User: Which surface does this 93-residue minibinder cover on its target, an exosome protein from a Candidatus Verstraetearchaeota archaeon?

Target: MNMAEKAKVIHAYLESFAHATEDIAKVKEALLNLIPQPLRDKVQVLEEVVYGHHGNPITILRAMLTENLAQELVKHLSEKLDDLDKAIIKNQIDRFSNGAGNLYLKISKQQAYLGKVTLTEGDDIIKLRITMTRLGKSKSALIDFLKSIGLVK

Starting binder: GEEEEEEEEEELLEELRELLEELEPEMERAIEQQIDDPEQRERLRRLFERAKKAGKEGIYDMAQLINIFFEVLGLASEYRKRFKKIYRKVYRQ

The two are predicted to dock like this:
Amino acid sequence: MNMAEKAKVIHAYLESFAHATEDIAKVKEALLNLIPQPLRDKVQVLEEVVYGHHGNPITILRAMLTENLAQELVKHLSEKLDDLDKAIIKNQIDRFSNGAGNLYLKISKQQAYLGKVTLTEGDDIIKLRITMTRLGKSKSALIDFLKSIGLVK
Amino acid sequence: GEEEEEEEEEELLEELRELLEELEPEMERAIEQQIDDPEQRERLRRLFERAKKAGKEGIYDMAQLINIFFEVLGLASEYRKRFKKIYRKVYRQ
Repeated sequence: MNMAEKAKVIHAYLESFAHATEDIAKVKEALLNLIPQPLRDKVQVLEEVVYGHHGNPITILRAMLTENLAQELVKHLSEKLDDLDKAIIKNQIDRFSNGAGNLYLKISKQQAYLGKVTLTEGDDIIKLRITMTRLGKSKSALIDFLKSIGLVK
Repeated sequence: GEEEEEEEEEELLEELRELLEELEPEMERAIEQQIDDPEQRERLRRLFERAKKAGKEGIYDMAQLINIFFEVLGLASEYRKRFKKIYRKVYRQ
């Protein structure tokens, strides 16, 4: 493998909120469903409680995946995203990247709990940041790389 | 000048709206016949409605959405050819 000469995924960061009325375990399950089943016990999910404007507790769930786990997450996404979502990423790439080597996706929390991966513009989300290195700054370089890892067609 | 550019953008927007209006019956049939997942059917319908409501400030979003429809649905080729001509004009502005 010629890793030093190619663009590659190096990190994946996941974040979601569990509001006071939500089952934290279900939100954690939704987040972990973005990761292949055999690898989920290798992912540390950090929980931090903060308080909203009215004093309601909100639990922030965070996970940082390093190179191998991040690449496995991306492979899992490439297998789970449908053609509509891949077409959306490709045709509206500026909504998901600003040329700094990160791809930002908002995943439906409800669909993730059900084992699906679906992009959403709503607020009930899992935020996903995929960080890539050795990527040229042009839109075409990004799209070509995303094709090579199966996130767009 | 500025008045000529606004007139051209309005003409392109109107061309896209006419295309969407003509495409709408075929879009509805294609969604129902080709997309099995009710959630994805509803997502496509919402995206189509967003494209229909676009103003001049949203002309790129509209063109991108129409391109998405052609990528994910089997639609008549004459609409795709007509769209490609308009699409080229949008991205030359």

Model: It covers a mostly helical stretch of the target from D82 to R95, plus loop residues T118 and E121. The binder's second and third helices meet a nonpolar patch there, formed by L84, A87 and I88, and the polar residues around it. Every structure and binding verdict here is a computed prediction, with nothing measured.

User: The starting binder is our incumbent, the best so far. If we swap in R43Y and D61Q, does it hold on any differently?

Model: Yes, it is predicted to lose much of its hold. Binder R43 rests against target L84 and T118 and forms a salt bridge with D85, while binder D61 bonds to target Q92 and R95. The variant has no reliable placement. Lost charge pairing may be responsible, but the replacements cannot be judged separately.

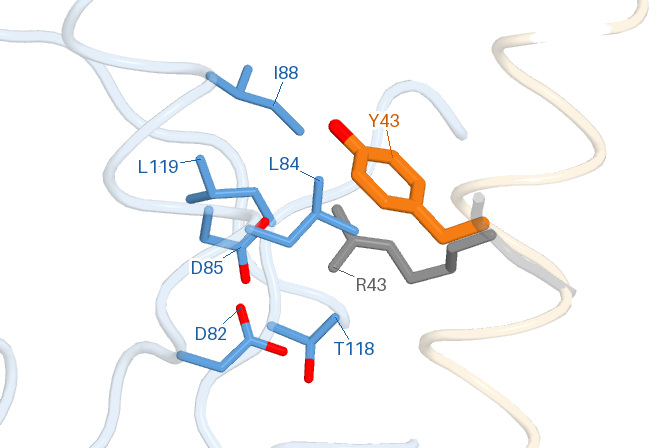
R43Y overlaid on the earlier pose near target L84, D85 and T118, with the old side chain gray, the new one orange and target residues blue. Throughout, dashed lines are the polar contacts of just the one model drawn; the text goes by what most predictions agree on, which may be fewer bonds.

User: How does R50K stack up against the incumbent?

Model: Behind it, in predicted binding. Lysine stays near the like-charged target R95 but loses arginine's salt bridge to target E121. Binder D61 and Q64 also lose their hydrogen bonds to target Q92, though Q64 gains one to the target's N91 backbone. Positive charge alone seems insufficient.

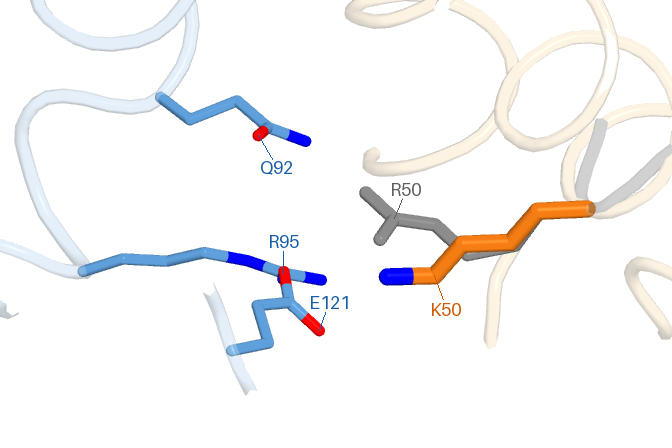
R50K beside target Q92, R95 and E121.

User: Would I68A leave it binding any differently?

Model: Yes, far more weakly in the prediction. Isoleucine nestles among target A87, I88, N91 and Q92, whereas alanine reaches only A87 and N91. The smaller side chain probably leaves a gap, and a new salt bridge from binder E39 to target K116 does not compensate.

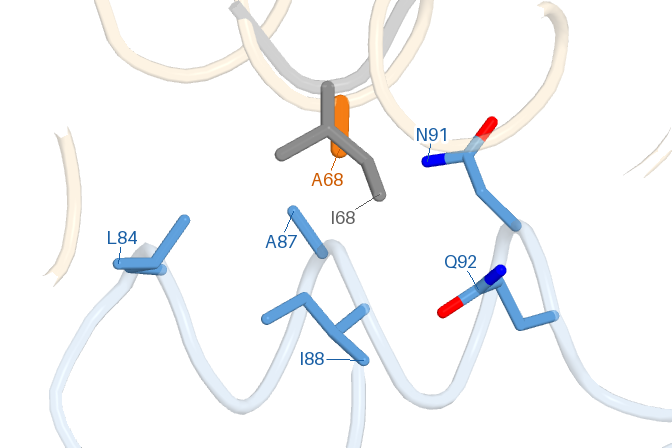
I68A among target A87, I88, N91 and Q92.

User: Is it correct that Q64W with L65E outperforms the incumbent?

Model: No, it is predicted to underperform badly. Binder Q64 lies against target Q92 and hydrogen-bonds to it, while binder L65 just grazes it. No dependable bound arrangement emerges afterward, so blaming either the bulky ring or the new charge would be guesswork.

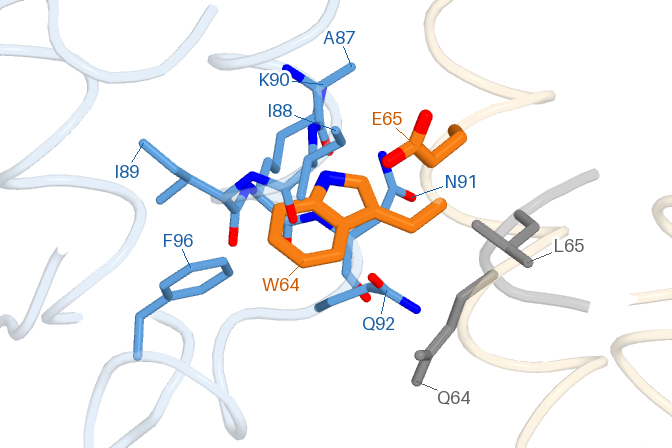
Q64W and L65E overlaid on the earlier pose near target N91 and Q92.

User: With N67Q and V72Q swapped in, does the hold change?

Model: Not really; the predicted hold is about the same. Binder position 67 goes from a hydrogen bond with target N91 to a faint touch. Binder Q72 keeps valine's contact with target L84, adds D83 and hydrogen-bonds to both backbones. Binder R43 also gains a salt bridge to target D82, and binder R50 a hydrogen bond to target Q92. Gains and losses may cancel, and the incumbent stays.

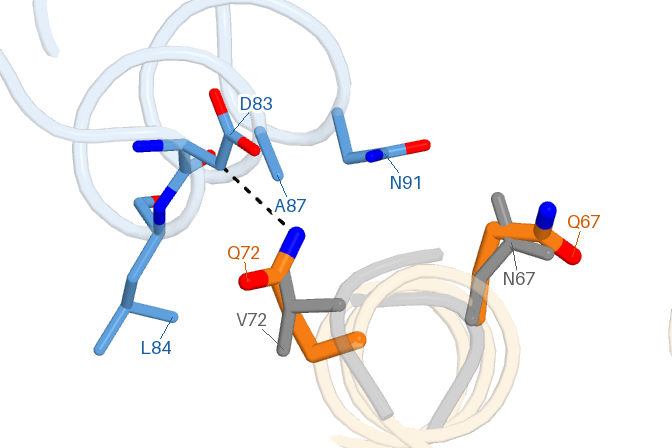
N67Q and V72Q beside target D83, L84 and N91.

User: How does Q64Y with I68F compare?

Model: Its modelled binding falls far behind. Binder Q64 and I68 both meet target Q92, with I68 also covering the nonpolar patch. The variant cannot be placed confidently. The aromatic rings may crowd this area, though this round isolates neither.

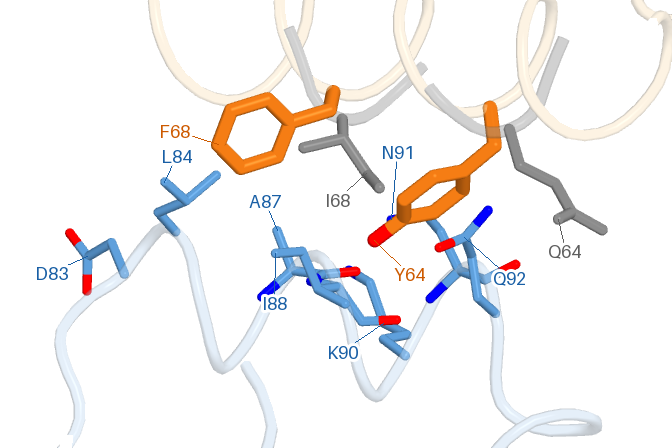
Q64Y and I68F overlaid on the earlier pose near target I88, N91 and Q92.

User: Would E71F with V72A alter binding?

Model: Yes, binding is expected to be much weaker. Binder E71 pairs with target K90 and hydrogen-bonds to N91, and binder V72 touches target L84. The new contacts are uncertain, but phenylalanine cannot make those polar bonds and alanine offers less surface, so either could contribute.

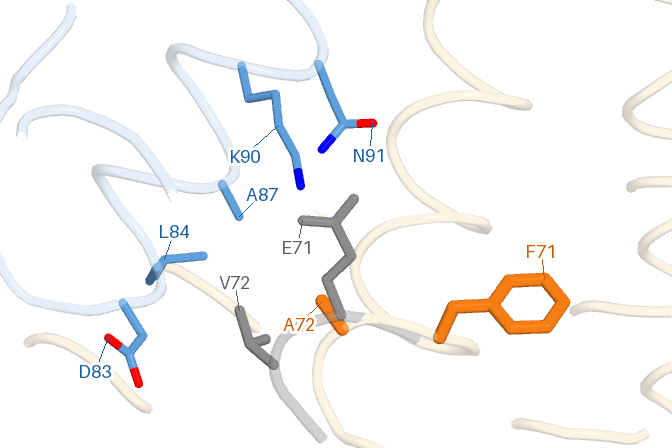
E71F and V72A overlaid on the earlier pose near target L84, K90 and N91.

User: Is it fair to say R50L beats the incumbent?

Model: No, its predicted binding is far poorer. Leucine escapes the like charge of target R95 but gives up the bridge to E121 and finds no lasting contact. As with lysine, binder D61 and Q64 lose their hydrogen bonds to target Q92, suggesting that arginine supports them indirectly.

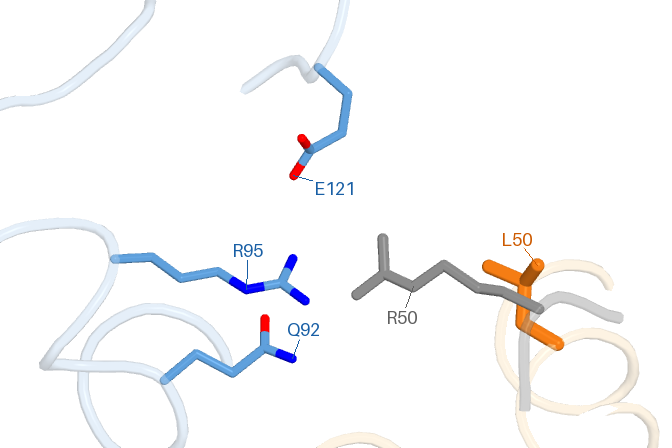
R50L beside target Q92, R95 and E121.

User: If we swap in I68F alone, does the binder hold on differently?

Model: Yes, its computed hold drops sharply. Isoleucine's fit against target A87, I88, N91 and Q92 gives way to no trustworthy placement. Together with the alanine result, this suggests that size and shape matter here beyond simply being nonpolar.

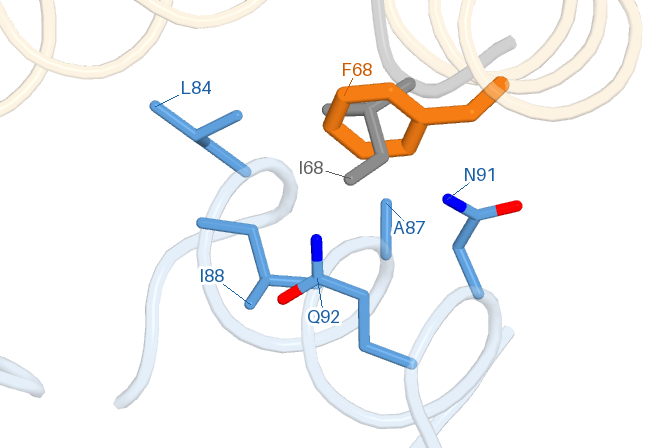
I68F among target A87, I88, N91 and Q92.

User: Where does R43N stand against the incumbent?

Model: Far behind in predicted binding, with no convincing bound arrangement. Arginine lays its long stem on target L84 and T118 and offers its charged tip to D85. Short, neutral asparagine probably does neither job.

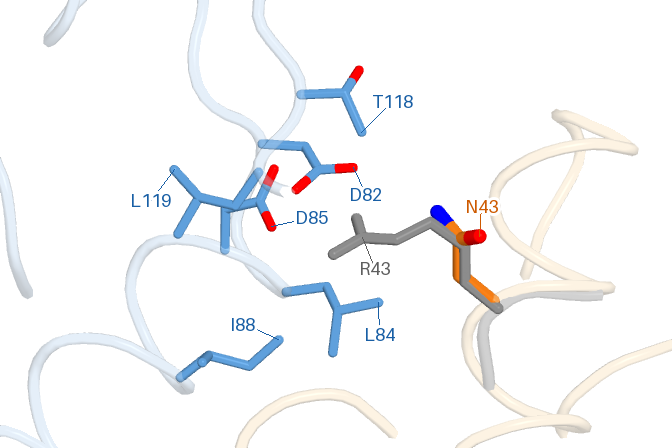
R43N overlaid on the earlier pose near target L84, D85 and T118.

User: Would Q64K make it bind any differently?

Model: Yes, more weakly, as modelled. Glutamine touches and hydrogen-bonds to target Q92, whereas lysine leans on N91. Binder D61 and I68 also lose contacts with Q92, and binder L47 leaves target L84, so the disturbance appears to spread.

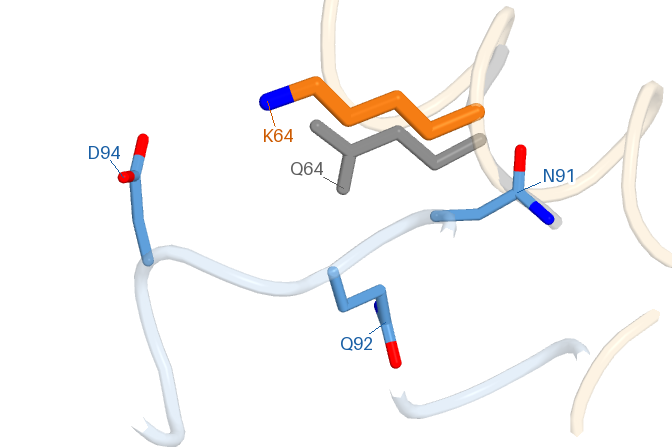
Q64K beside target N91, Q92 and D94.

User: Is it correct that N67Q with A76S outperforms the incumbent?

Model: Yes, it is predicted to bind better, and becomes the incumbent. Binder position 67 trades its hydrogen bond to target N91 for packing against that residue. Position 76, in a binder loop, has no stable target contact before or after. These contacts do not clearly explain the gain, and neither replacement can claim it alone. Both carry forward.

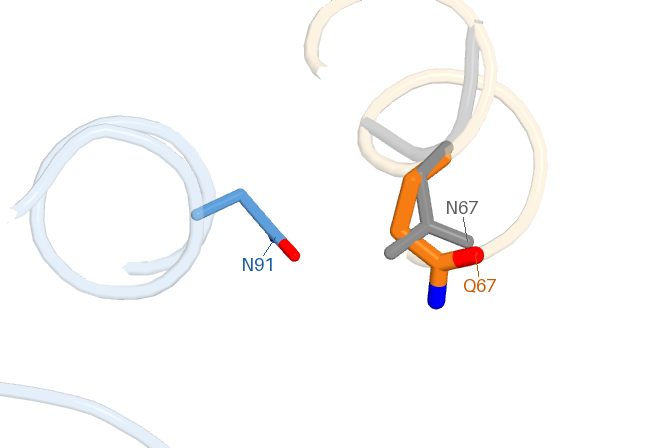
N67Q beside target N91.

User: If we now swap in L47V and D61P, does the hold change?

Model: Yes, the predicted hold is much weaker. Binder L47 touches target L84 and binder D61 hydrogen-bonds to target Q92, but neither successor keeps a steady contact. That Q92 also loses its bond to binder Q64 and its packing with binder I68. Valine may be too short, proline may disturb the helix, or both.

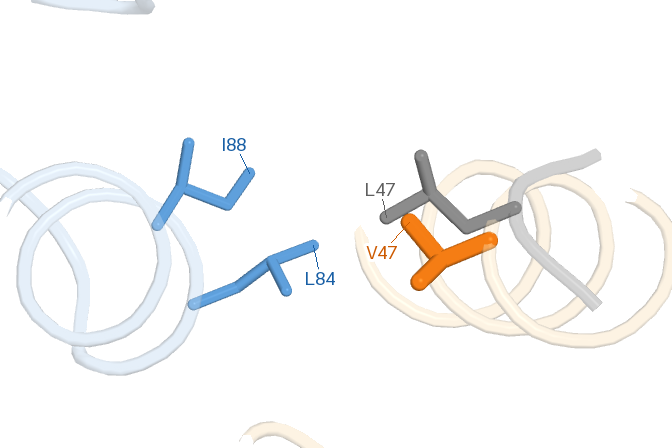
L47V beside target L84 and I88.

User: How does E39K with R43V stack up?

Model: Far behind on computed binding. In this incumbent, binder E39 pairs with target K116, and binder R43 with target D82 and D85. The variant has no reliable placement. Lysine could repel K116, and valine cannot form salt bridges, but their shares of the loss are unknown.

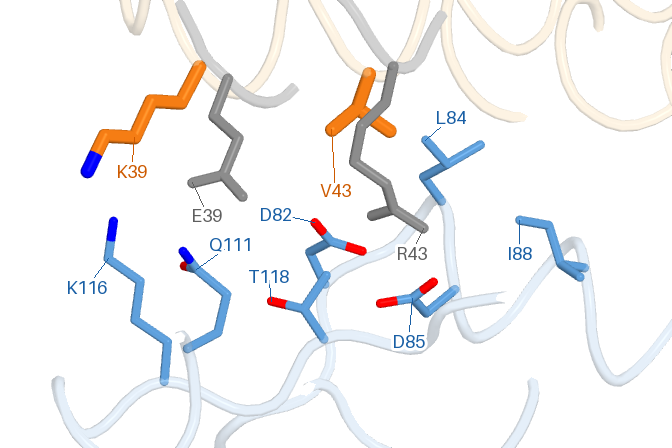
E39K and R43V overlaid on the earlier pose near target D82, D85 and K116.

User: Would L65M change how it binds?

Model: Yes, it is expected to bind more weakly. Both side chains only brush target Q92, which explains little. However, binder D61 and Q64 lose their hydrogen bonds to Q92 and binder L47 parts from target L84, suggesting an indirect effect on how the helices sit.

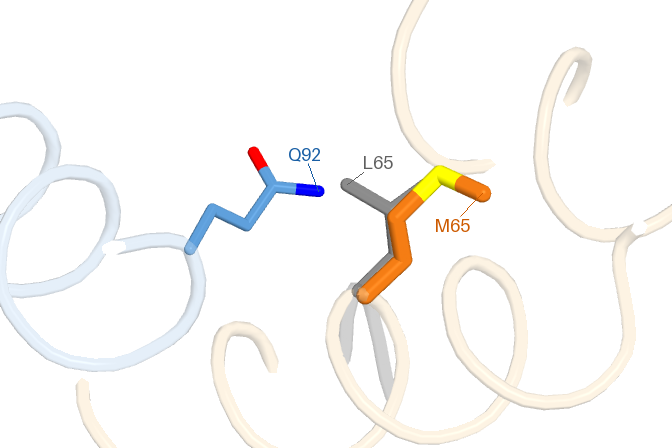
L65M beside target Q92.

User: Is it accurate to say R50N outdoes the incumbent?

Model: No, it underperforms in the prediction. Arginine sits near target R95, while asparagine makes no persistent contact. This incumbent already lacks the bridge to target E121, so that cannot be the explanation. What every replacement here shares is the loss of hydrogen bonds from binder D61 and Q64 to target Q92.

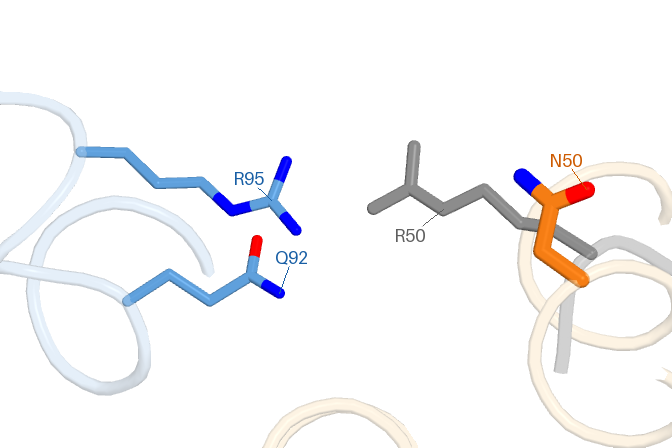
R50N beside target Q92 and R95.

User: With E39M swapped in, does it hold on any differently?

Model: Yes, it is predicted to hold on better. Glutamate's salt bridge to target K116 gives way to methionine lying against target Q111 and T118. A flexible nonpolar chain may gain more here than a charge pair competing with water. E39M joins the incumbent.

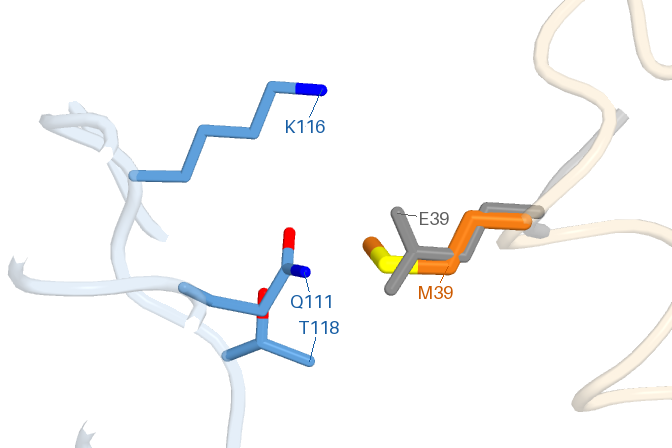
E39M beside target Q111, K116 and T118.

User: How does L44Q measure up?

Model: Far behind in modelled binding. Leucine presses on target L84, whereas glutamine finds no steady partner. The binder shifts, and its M39 and Q40 lose their packing on target Q111 and D82, respectively. A polar amide probably suits this nonpolar spot poorly.

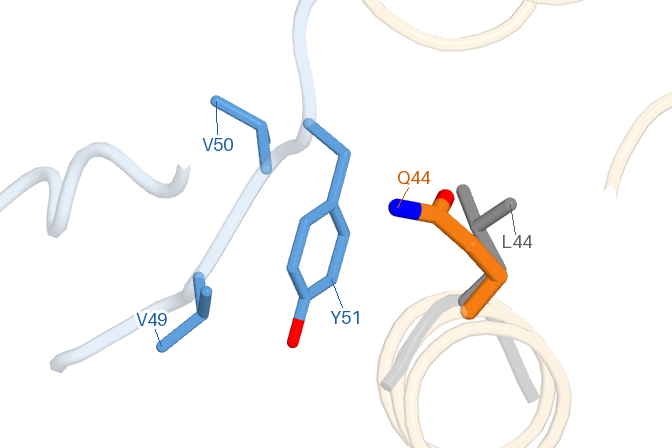
L44Q with the binders superimposed, near target V49, V50 and Y51.

User: Which design is best overall?

Model: The one carrying E39M, N67Q and A76S, which has a confidently modelled interface and is predicted to bind better than the start.

Final binder: GEEEEEEEEEELLEELRELLEELEPEMERAIEQQIDDPMQRERLRRLFERAKKAGKEGIYDMAQLIQIFFEVLGLSSEYRKRFKKIYRKVYRQ

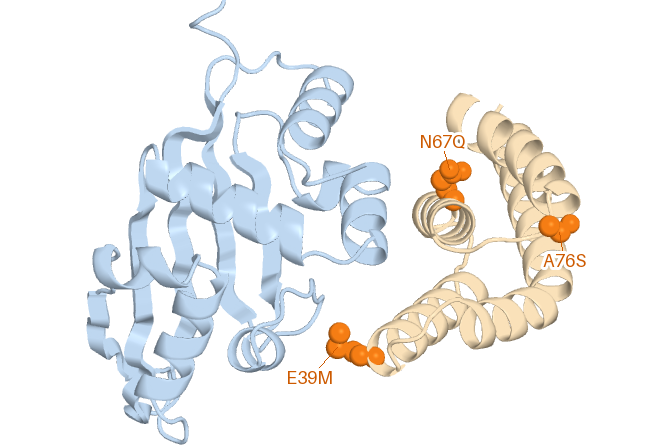
The final complex, with the target pale blue, the binder pale orange and side chains that differ from the start as orange spheres.

User: What does this target want from a binder?

Model: The predictions favor a closely fitted nonpolar center: binder L44, L47 and V72 around target L84, and binder I68 against target A87 and I88. Beside it, they favor binder R43, which combines packing with a salt bridge to target D85, and binder M39 against target Q111 and T118.

Along the polar edge, they favor keeping binder D61 and Q64 bonded to target Q92, apparently helped by binder R50 and L65. The binder's acidic D61 and E71 complement target R95 and K90, though neither is tested alone. Binder Q67 meets target N91, with a benefit seen only alongside S76.

They disfavor shrinking binder I68 or making it aromatic, making L44 polar, shortening R43, and any replacement that unsettles the hydrogen bonds to target Q92, even one as conservative as R50K or L65M.